How does a small protein grip a helical surface where greasy leucines and methionines lie right beside charged side chains? It has to shield the hydrocarbon from water without stranding a charge that has no partner. That is the problem at this site on the cell division protein ZapA from Alphaproteobacteria.

The target sequence is: MPEINIDIGGRTFQVACQTGEEHFLQTAARLLDNEASVLAEQIGRMPETRMLLMAGLMLADKTAGLEEDLRAAEDRLDKLNGELERLKSAPPEKVEVPVVPSSVTDTLAELAARSEALAETLEAKRA

The starting design, a three-helix minibinder of 65 residues, is: GEREERYAEVLEELLRALREESGDDDEDFISWLMWFAENSKRGSPLFRLAREFIEEYLRREERRR

The two are predicted to dock like this:
């Protein structure tokens, strides 16, 4: 059975590994080492057992958080899909196009009348 | 909910293993809990457990005075 070296928290461990499973073990070690590196930077050197337990606790807590984030995203997708289905099944709601209020229409009509009157005046002077 | 309770149970067991590593040195264990409270995601199971253990320790110290 082959043995490989893994590095966690600045320490090297020799671990037995089945042939062909080295990448899996090295991936797991990298995840632990990520947490252990933060510990080493902020706390410094600690006994090996403590380092592994603290790194494992942080990794497990992060895994729980990712699972909760995934569930929340799935729940949000379900809610959005449900709202979409409700909107697709509801009768079309009248879309309120901005309707020009009558007062604006009346004002525009008066401006148009004034403009026509002005144009007639100018035309008369040209003639 | 139910998943959060399962994670909390597993994390609590791991914290108890960490406490045993300290050999009953409460001050050492509390320093680790404080580090967890600062470095875990706010509101995570580990953050809440660390705060609960710290608060229990502080209540016990207050009663001893």
């Amino acid at each position: 059975m082959p043995e490989i070296n893994i590095d966690i928290g600045g320490r090297t461990f020799q671990v037995a590994c089945q042939t062909g499973e080295e990448h899996f073990l090295q991936t797991a070690a990298r995840l632990l080492d990520n947490e252990a590196s933060v510990l080493a930077e902020q706390i410094g050197r600690m006994p090996e057992t403590r380092m592994l337990l603290m790194a494992g606790l942080m990794l497990a807590d992060k895994t729980a958080g990712l699972e909760e984030d995934l569930r929340a995203a799935e729940d949000r997708l379900d809610k959005l899909n449900g709202e979409l289905e409700r909107l697709k099944s509801a009768p079309p709601e009248k879309v309120e196009v901005p309707v020009v209020p009558s007062s604006v229409t009346d004002t525009l009509a008066e401006l148009a009348a004034r403009s026509e009157a002005l144009a007639e005046t100018l035309e008369a002077k040209r003639a | 909910g139910e998943r959060e309770e399962r994670y909390a149970e597993v994390l609590e067991e791991l914290l108890r293993a960490l406490r045993e590593e300290s050999g009953d040195d409460d001050e050492d264990f509390i320093s680790w809990l404080m580090w967890f409270a600062e470095n875990s995601k706010r509101g995570s199971p580990l953050f809440r457990l660390a705060r609960e253990f710290i608060e229990e320790y502080l209540r016990r110290e207050e009663r001893r005075r």

All structures here are computed, and every effect on binding is an estimate that no experiment has tested. Each round edits the best design so far, called the parent, and is judged against it.

What happens with L46Q, in the binder's third helix? The calculation strongly disfavors it. In the parent, L46 rests against target L57 and D61, and its backbone hydrogen-bonds to D61; the variant has no reliable bound arrangement. Glutamine offers the same backbone, so the likely trouble is its polar side chain beside a target leucine.

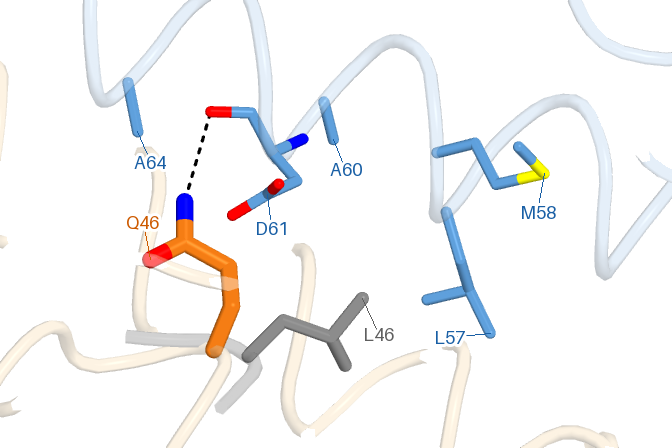
L46Q is shown with target L57, M58, A60, D61 and A64, with the old side chain gray, the new one orange and target residues blue. Dashes in these pictures mark polar contacts in a single prediction; the text follows the consensus of the predictions, so the two can differ.

How does F36L, in the second helix, fare? It is predicted to be very damaging. The binder's phenylalanine spans target M54, L57 and M58, and with leucine the model cannot place the binder with confidence. Both residues are hydrophobic, which suggests that the ring's size and flat shape matter.

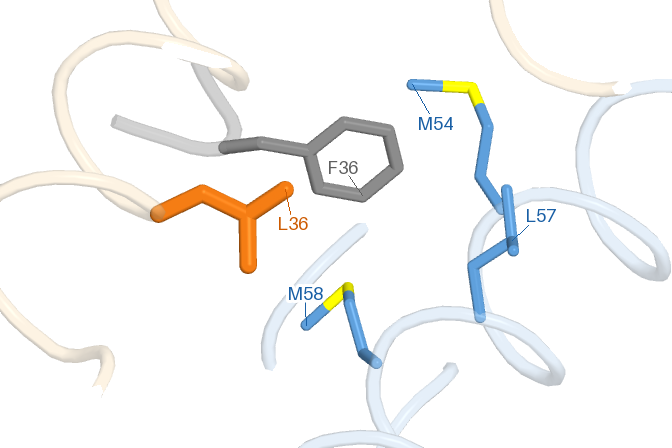
F36L is shown with target M54, L57 and M58.

What about Y7E, in the first helix? By the model, this variant is much less likely to bind. Y7 lies against target A64 and E67 and hydrogen-bonds to E67. No dependable pose emerges for the variant, but glutamate would plausibly sacrifice the ring's packing and set one negative charge against another.

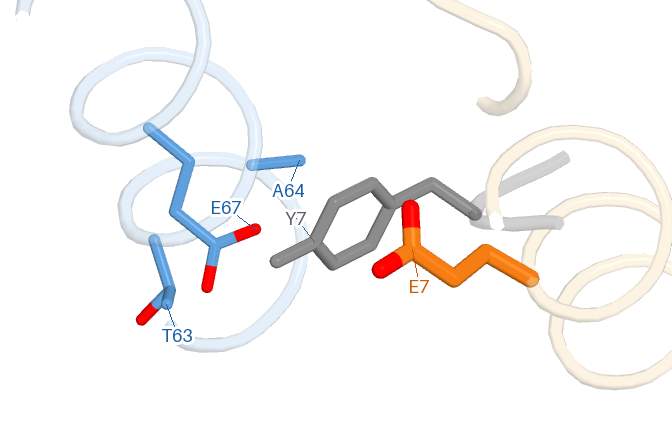
Y7E appears beside target T63, A64 and E67.

Where does D28Y, in the second helix, lead? It is heavily disfavored by the calculation. The parent's D28 forms a salt bridge with target R50, while the variant's placement is uncertain. The bulky ring may fit poorly there, though this round cannot separate added bulk from lost charge.

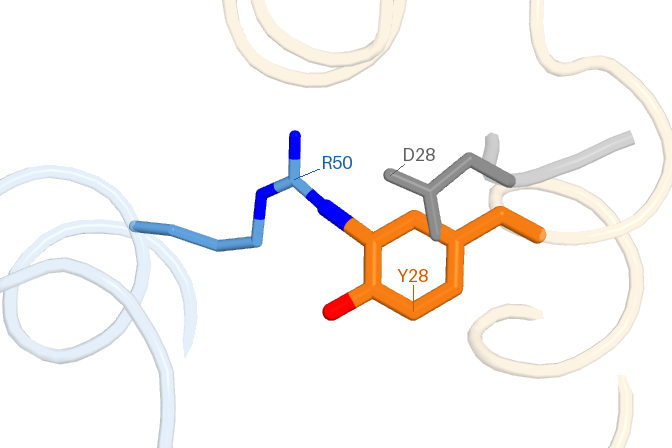
D28Y is drawn with target R50.

What does the pair Y7N/S44R do? Together the edits are predicted to be very harmful. They remove the tyrosine that meets target A64 and E67 and the loop serine that hydrogen-bonds to target D61. With two changes and no trustworthy complex to inspect, we cannot divide the blame.

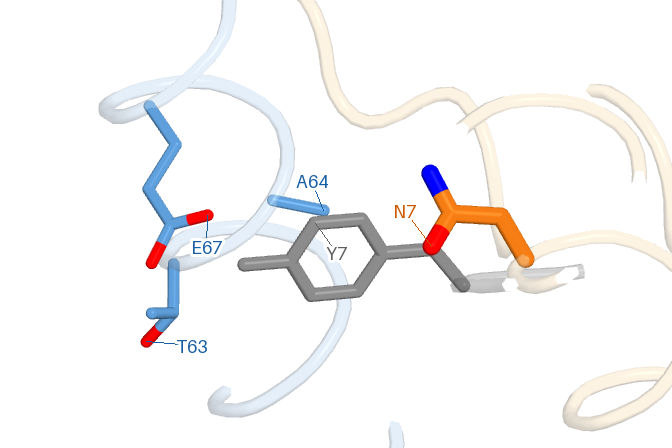
Y7N is shown near target T63, A64 and E67, with the variant laid onto the parent's pose.

How does the first helix take L14K? The prediction is that it does severe damage. L14 touches target L57, whereas the lysine meets L53 and the binder shifts. Binder S22 and D26 gain polar contacts with target R50, and binder D28 reaches target I43, but binder Y7 loses its packing on A64 and E67, and binder E21 leaves T49. The new contacts apparently do not repay those lost.

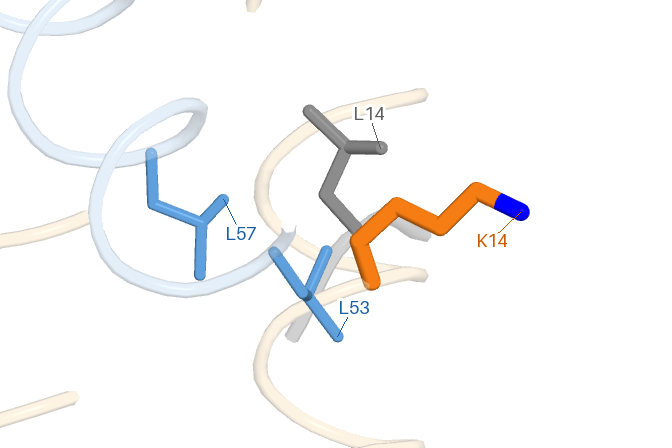
L14K appears with target L53 and L57.

What comes of Y7E/L15Q? The calculation strongly disfavors the pair, and finds no convincing pose. Besides removing the ring beside target A64 and E67, it makes polar a binder position that touches target L57. Since Y7E alone is already very damaging in the model, we learn little about L15Q itself.

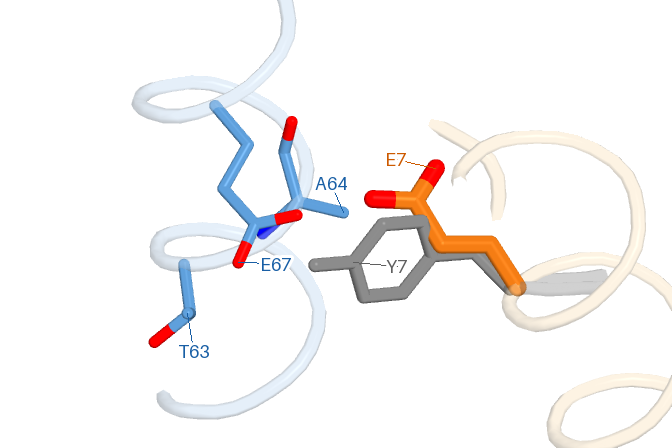
Y7E is shown with target T63, A64 and E67, the variant superimposed on the parent's pose.

And E21D, in the first helix? The model rates it far less likely to bind. E21 lies along target T49 and R50 and forms a salt bridge with R50; the variant cannot be docked with any assurance. Aspartate keeps the charge but is a methylene shorter, so reduced reach, or its weaker preference for helices, may be responsible.

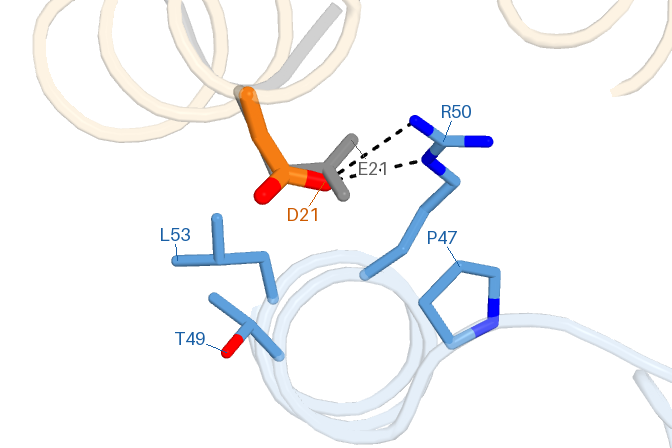
E21D is drawn among target P47, T49, R50 and L53.

What should we expect from R3Y/S40Y? This combination is predicted to be highly damaging. In the parent, R3 in the first helix sits near the like charge of target R71, and S40 in the loop only grazes target M58 and D61. The variant's pose is unresolved, and these sparse contacts do not explain the result.

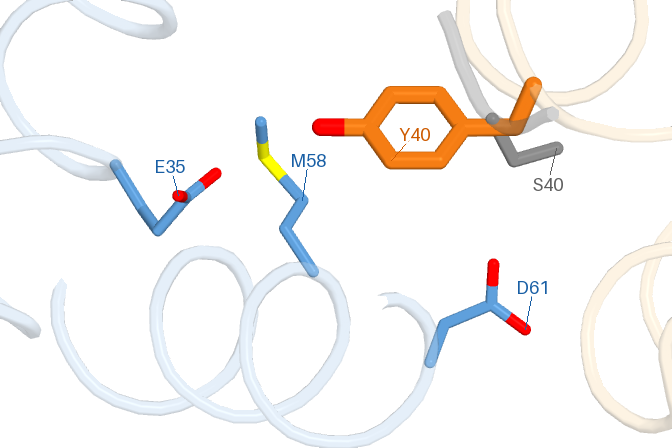
S40Y appears with target E35, M58 and D61.

How does W35F, in the second helix, compare with the parent? It is disfavored by the calculation, though less severely than the preceding edits. W35 nestles among target L39, I43, M54 and M58 and hydrogen-bonds to Q42. Phenylalanine contacts V38, L39, Q42, I43 and M58, but lacks the indole NH, and the missing hydrogen bond is a plausible cost. Binder L15 also loses its contact with target L57, and binder D28 its salt bridge to R50.

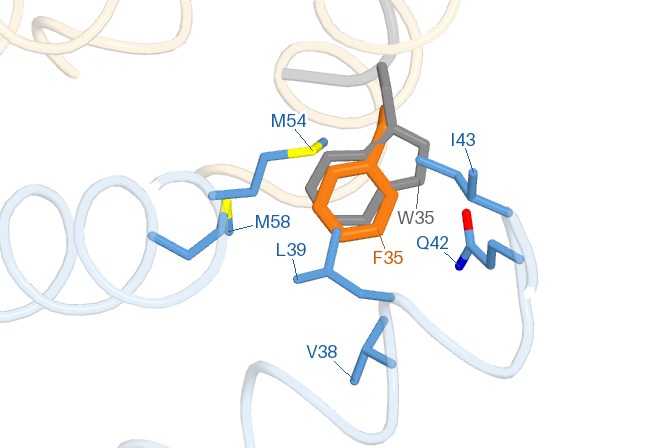
W35F is shown amid target V38, L39, Q42, I43, M54 and M58.

What follows from W32D, on the same helix? It is predicted to be advantageous, and this design becomes the parent. Tryptophan leans on target R50 and M54; aspartate still touches M54 and makes a salt bridge with R50, which gives up its bridge to binder E21. The inference is that this spot, where the hydrophobic patch meets an arginine, is better served by a small complementary charge than by a large ring.

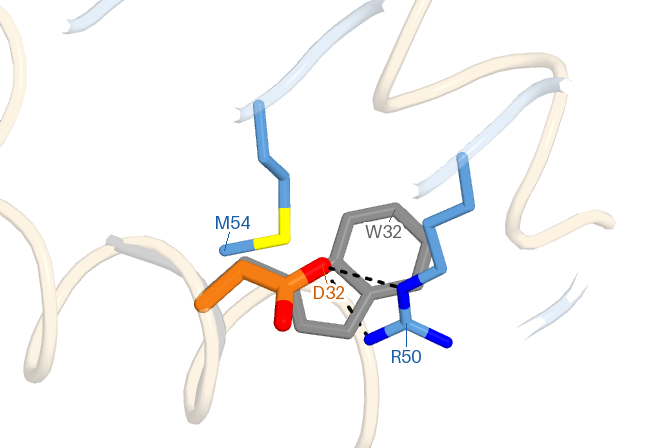
W32D is drawn with target R50 and M54.

With D32 in place, what does L15Y/F36H do? It makes binding much less likely, by the model. L15 and F36 both cover target L57, with F36 also reaching M54 and M58, and the variant yields no credible complex. Histidine's smaller, more polar ring may suit that patch poorly, but tyrosine could also crowd it.

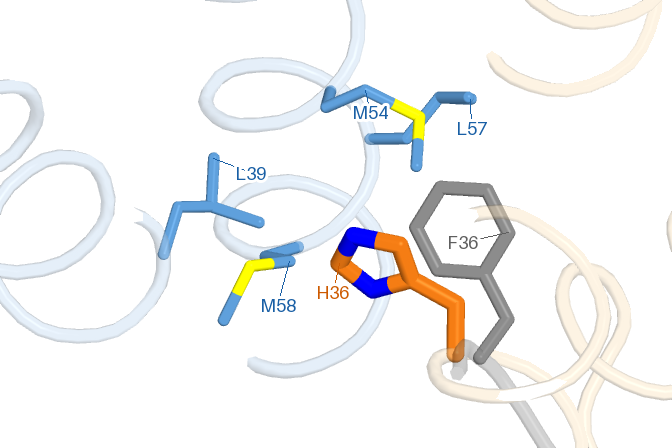
F36H appears with target L39, M54, L57 and M58.

What is the effect of L46I? The calculation disfavors it by a wide margin. Isoleucine keeps the contacts with target L57 and D61, including the backbone hydrogen bond, but misses M58, which leucine touches in this parent. Branching closer to the backbone may spoil the fit or strain the helix. Taken with L46Q, this suggests that both shape and hydrophobicity count here.

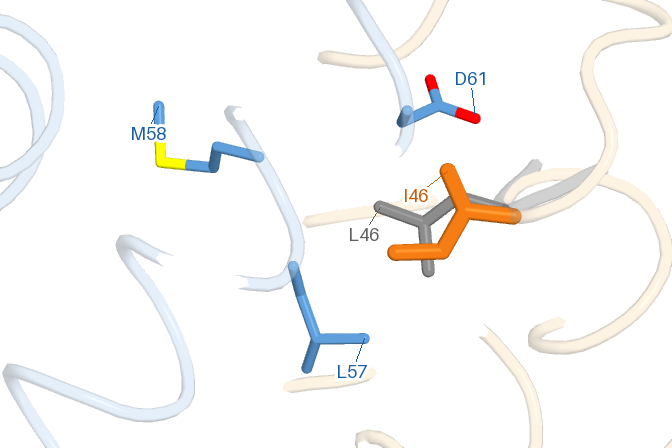
L46I is shown against target L57, M58 and D61.

How does Y7L/E21D turn out? It is predicted to be very harmful. Binder Y7 covers target T63, A64 and E67, whereas leucine retains only A64 and cannot make the hydrogen bond to E67. Binder D21 keeps target T49 but loses R50, although binder L18 now touches that arginine. Both shortened side chains cover less of the target, and either could contribute.

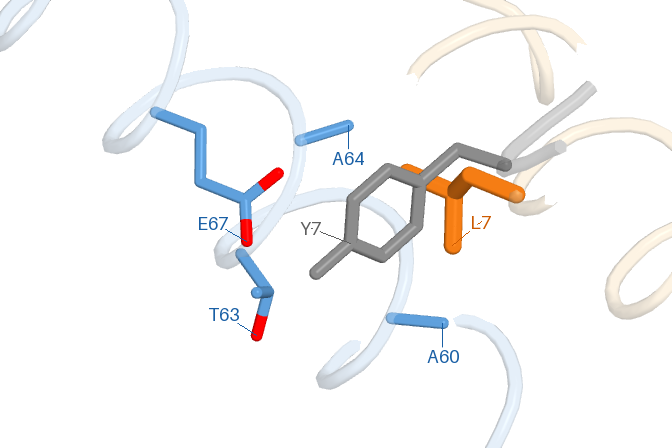
Y7L is drawn with target A60, T63, A64 and E67.

What about W35H? The model finds this variant far less likely to bind. In the current parent, W35 contacts target V38, L39, Q42, I43 and M58 and hydrogen-bonds to Q42; with histidine, the binder has no well-defined placement. Histidine can also donate a hydrogen bond, so tryptophan's broad nonpolar face probably matters too.

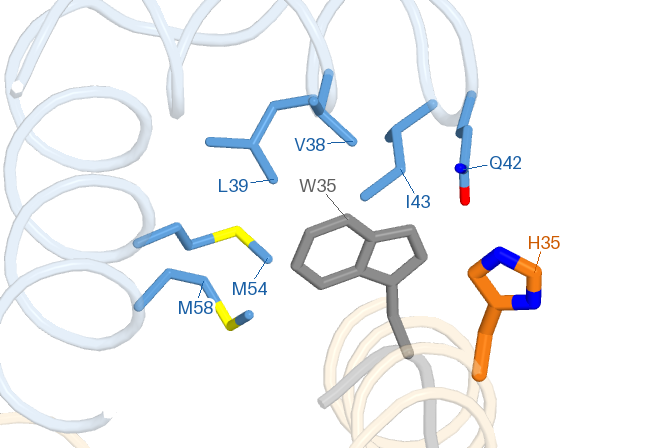
W35H is shown with target V38, L39, Q42, I43, M54 and M58, the variant overlaid on the parent's pose.

Where does D28Q/P45M take the design? The pair is favored by the calculation, and both edits join W32D in the new parent. Binder position 28 trades a salt bridge and a backbone hydrogen bond with target R50 for packing against it. At the start of the third helix, P45 hardly reaches target D61, whereas M45 makes a backbone hydrogen bond to it and rests on A64. Proline lacks a backbone NH, so freeing that donor is an attractive explanation, but neither edit is tested alone.

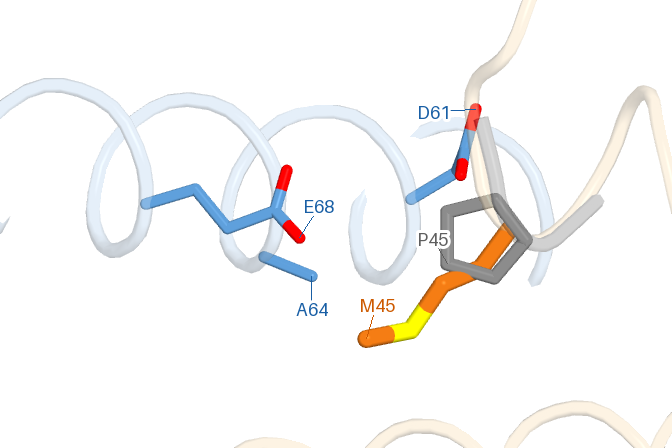
P45M appears beside target D61, A64 and E68.

What does E4R, in the first helix, change? It is predicted to be tolerated, leaving the design about level with the parent, and it is not carried forward. E4 sits near the like charge of target E68, and arginine turns that encounter into a salt bridge. Perhaps water screens charges at this edge of the interface, so that pairing them earns little.

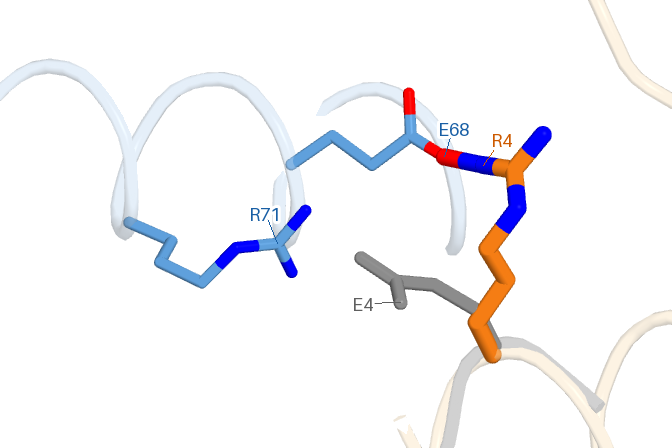
E4R is drawn with target E68 and R71.

The best design overall carries D28Q/W32D/P45M. The calculation strongly favors it over the start, and its interface is predicted with confidence.

Its sequence is: GEREERYAEVLEELLRALREESGDDDEQFISDLMWFAENSKRGSMLFRLAREFIEEYLRREERRR

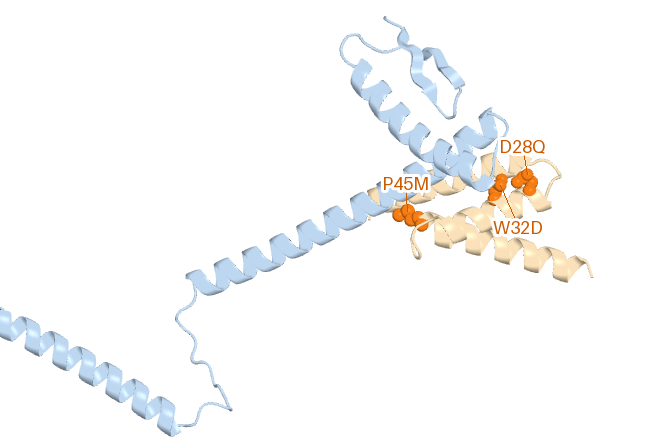
The whole final complex is shown with the target pale blue, the binder pale orange and the side chains that differ from the start as orange spheres.

So what does this target want from a binder? The predictions favor a closely fitted hydrophobic cover over target L53, M54, L57 and M58, supplied by binder L11, L14, L15, A17, L18, F36 and L46. Single edits support leucine at 14 and 46 and phenylalanine at 36, while positions 11, 17 and 18 go untested. On either side, the model prefers large rings that both pack and hydrogen-bond: binder W35 at target Q42 and binder Y7 at target E67.

Around target R50, the predictions favor aspartate at binder position 32 and the full length of glutamate at 21. Target D61 is met by binder S44 and the backbone at 45 and 46, with methionine at 45 supported only together with glutamine at 28. By the model, the things to avoid are polar or charged residues in the hydrophobic center, smaller side chains at 7, 21, 35 or 36, isoleucine at 46 and tyrosine at 28.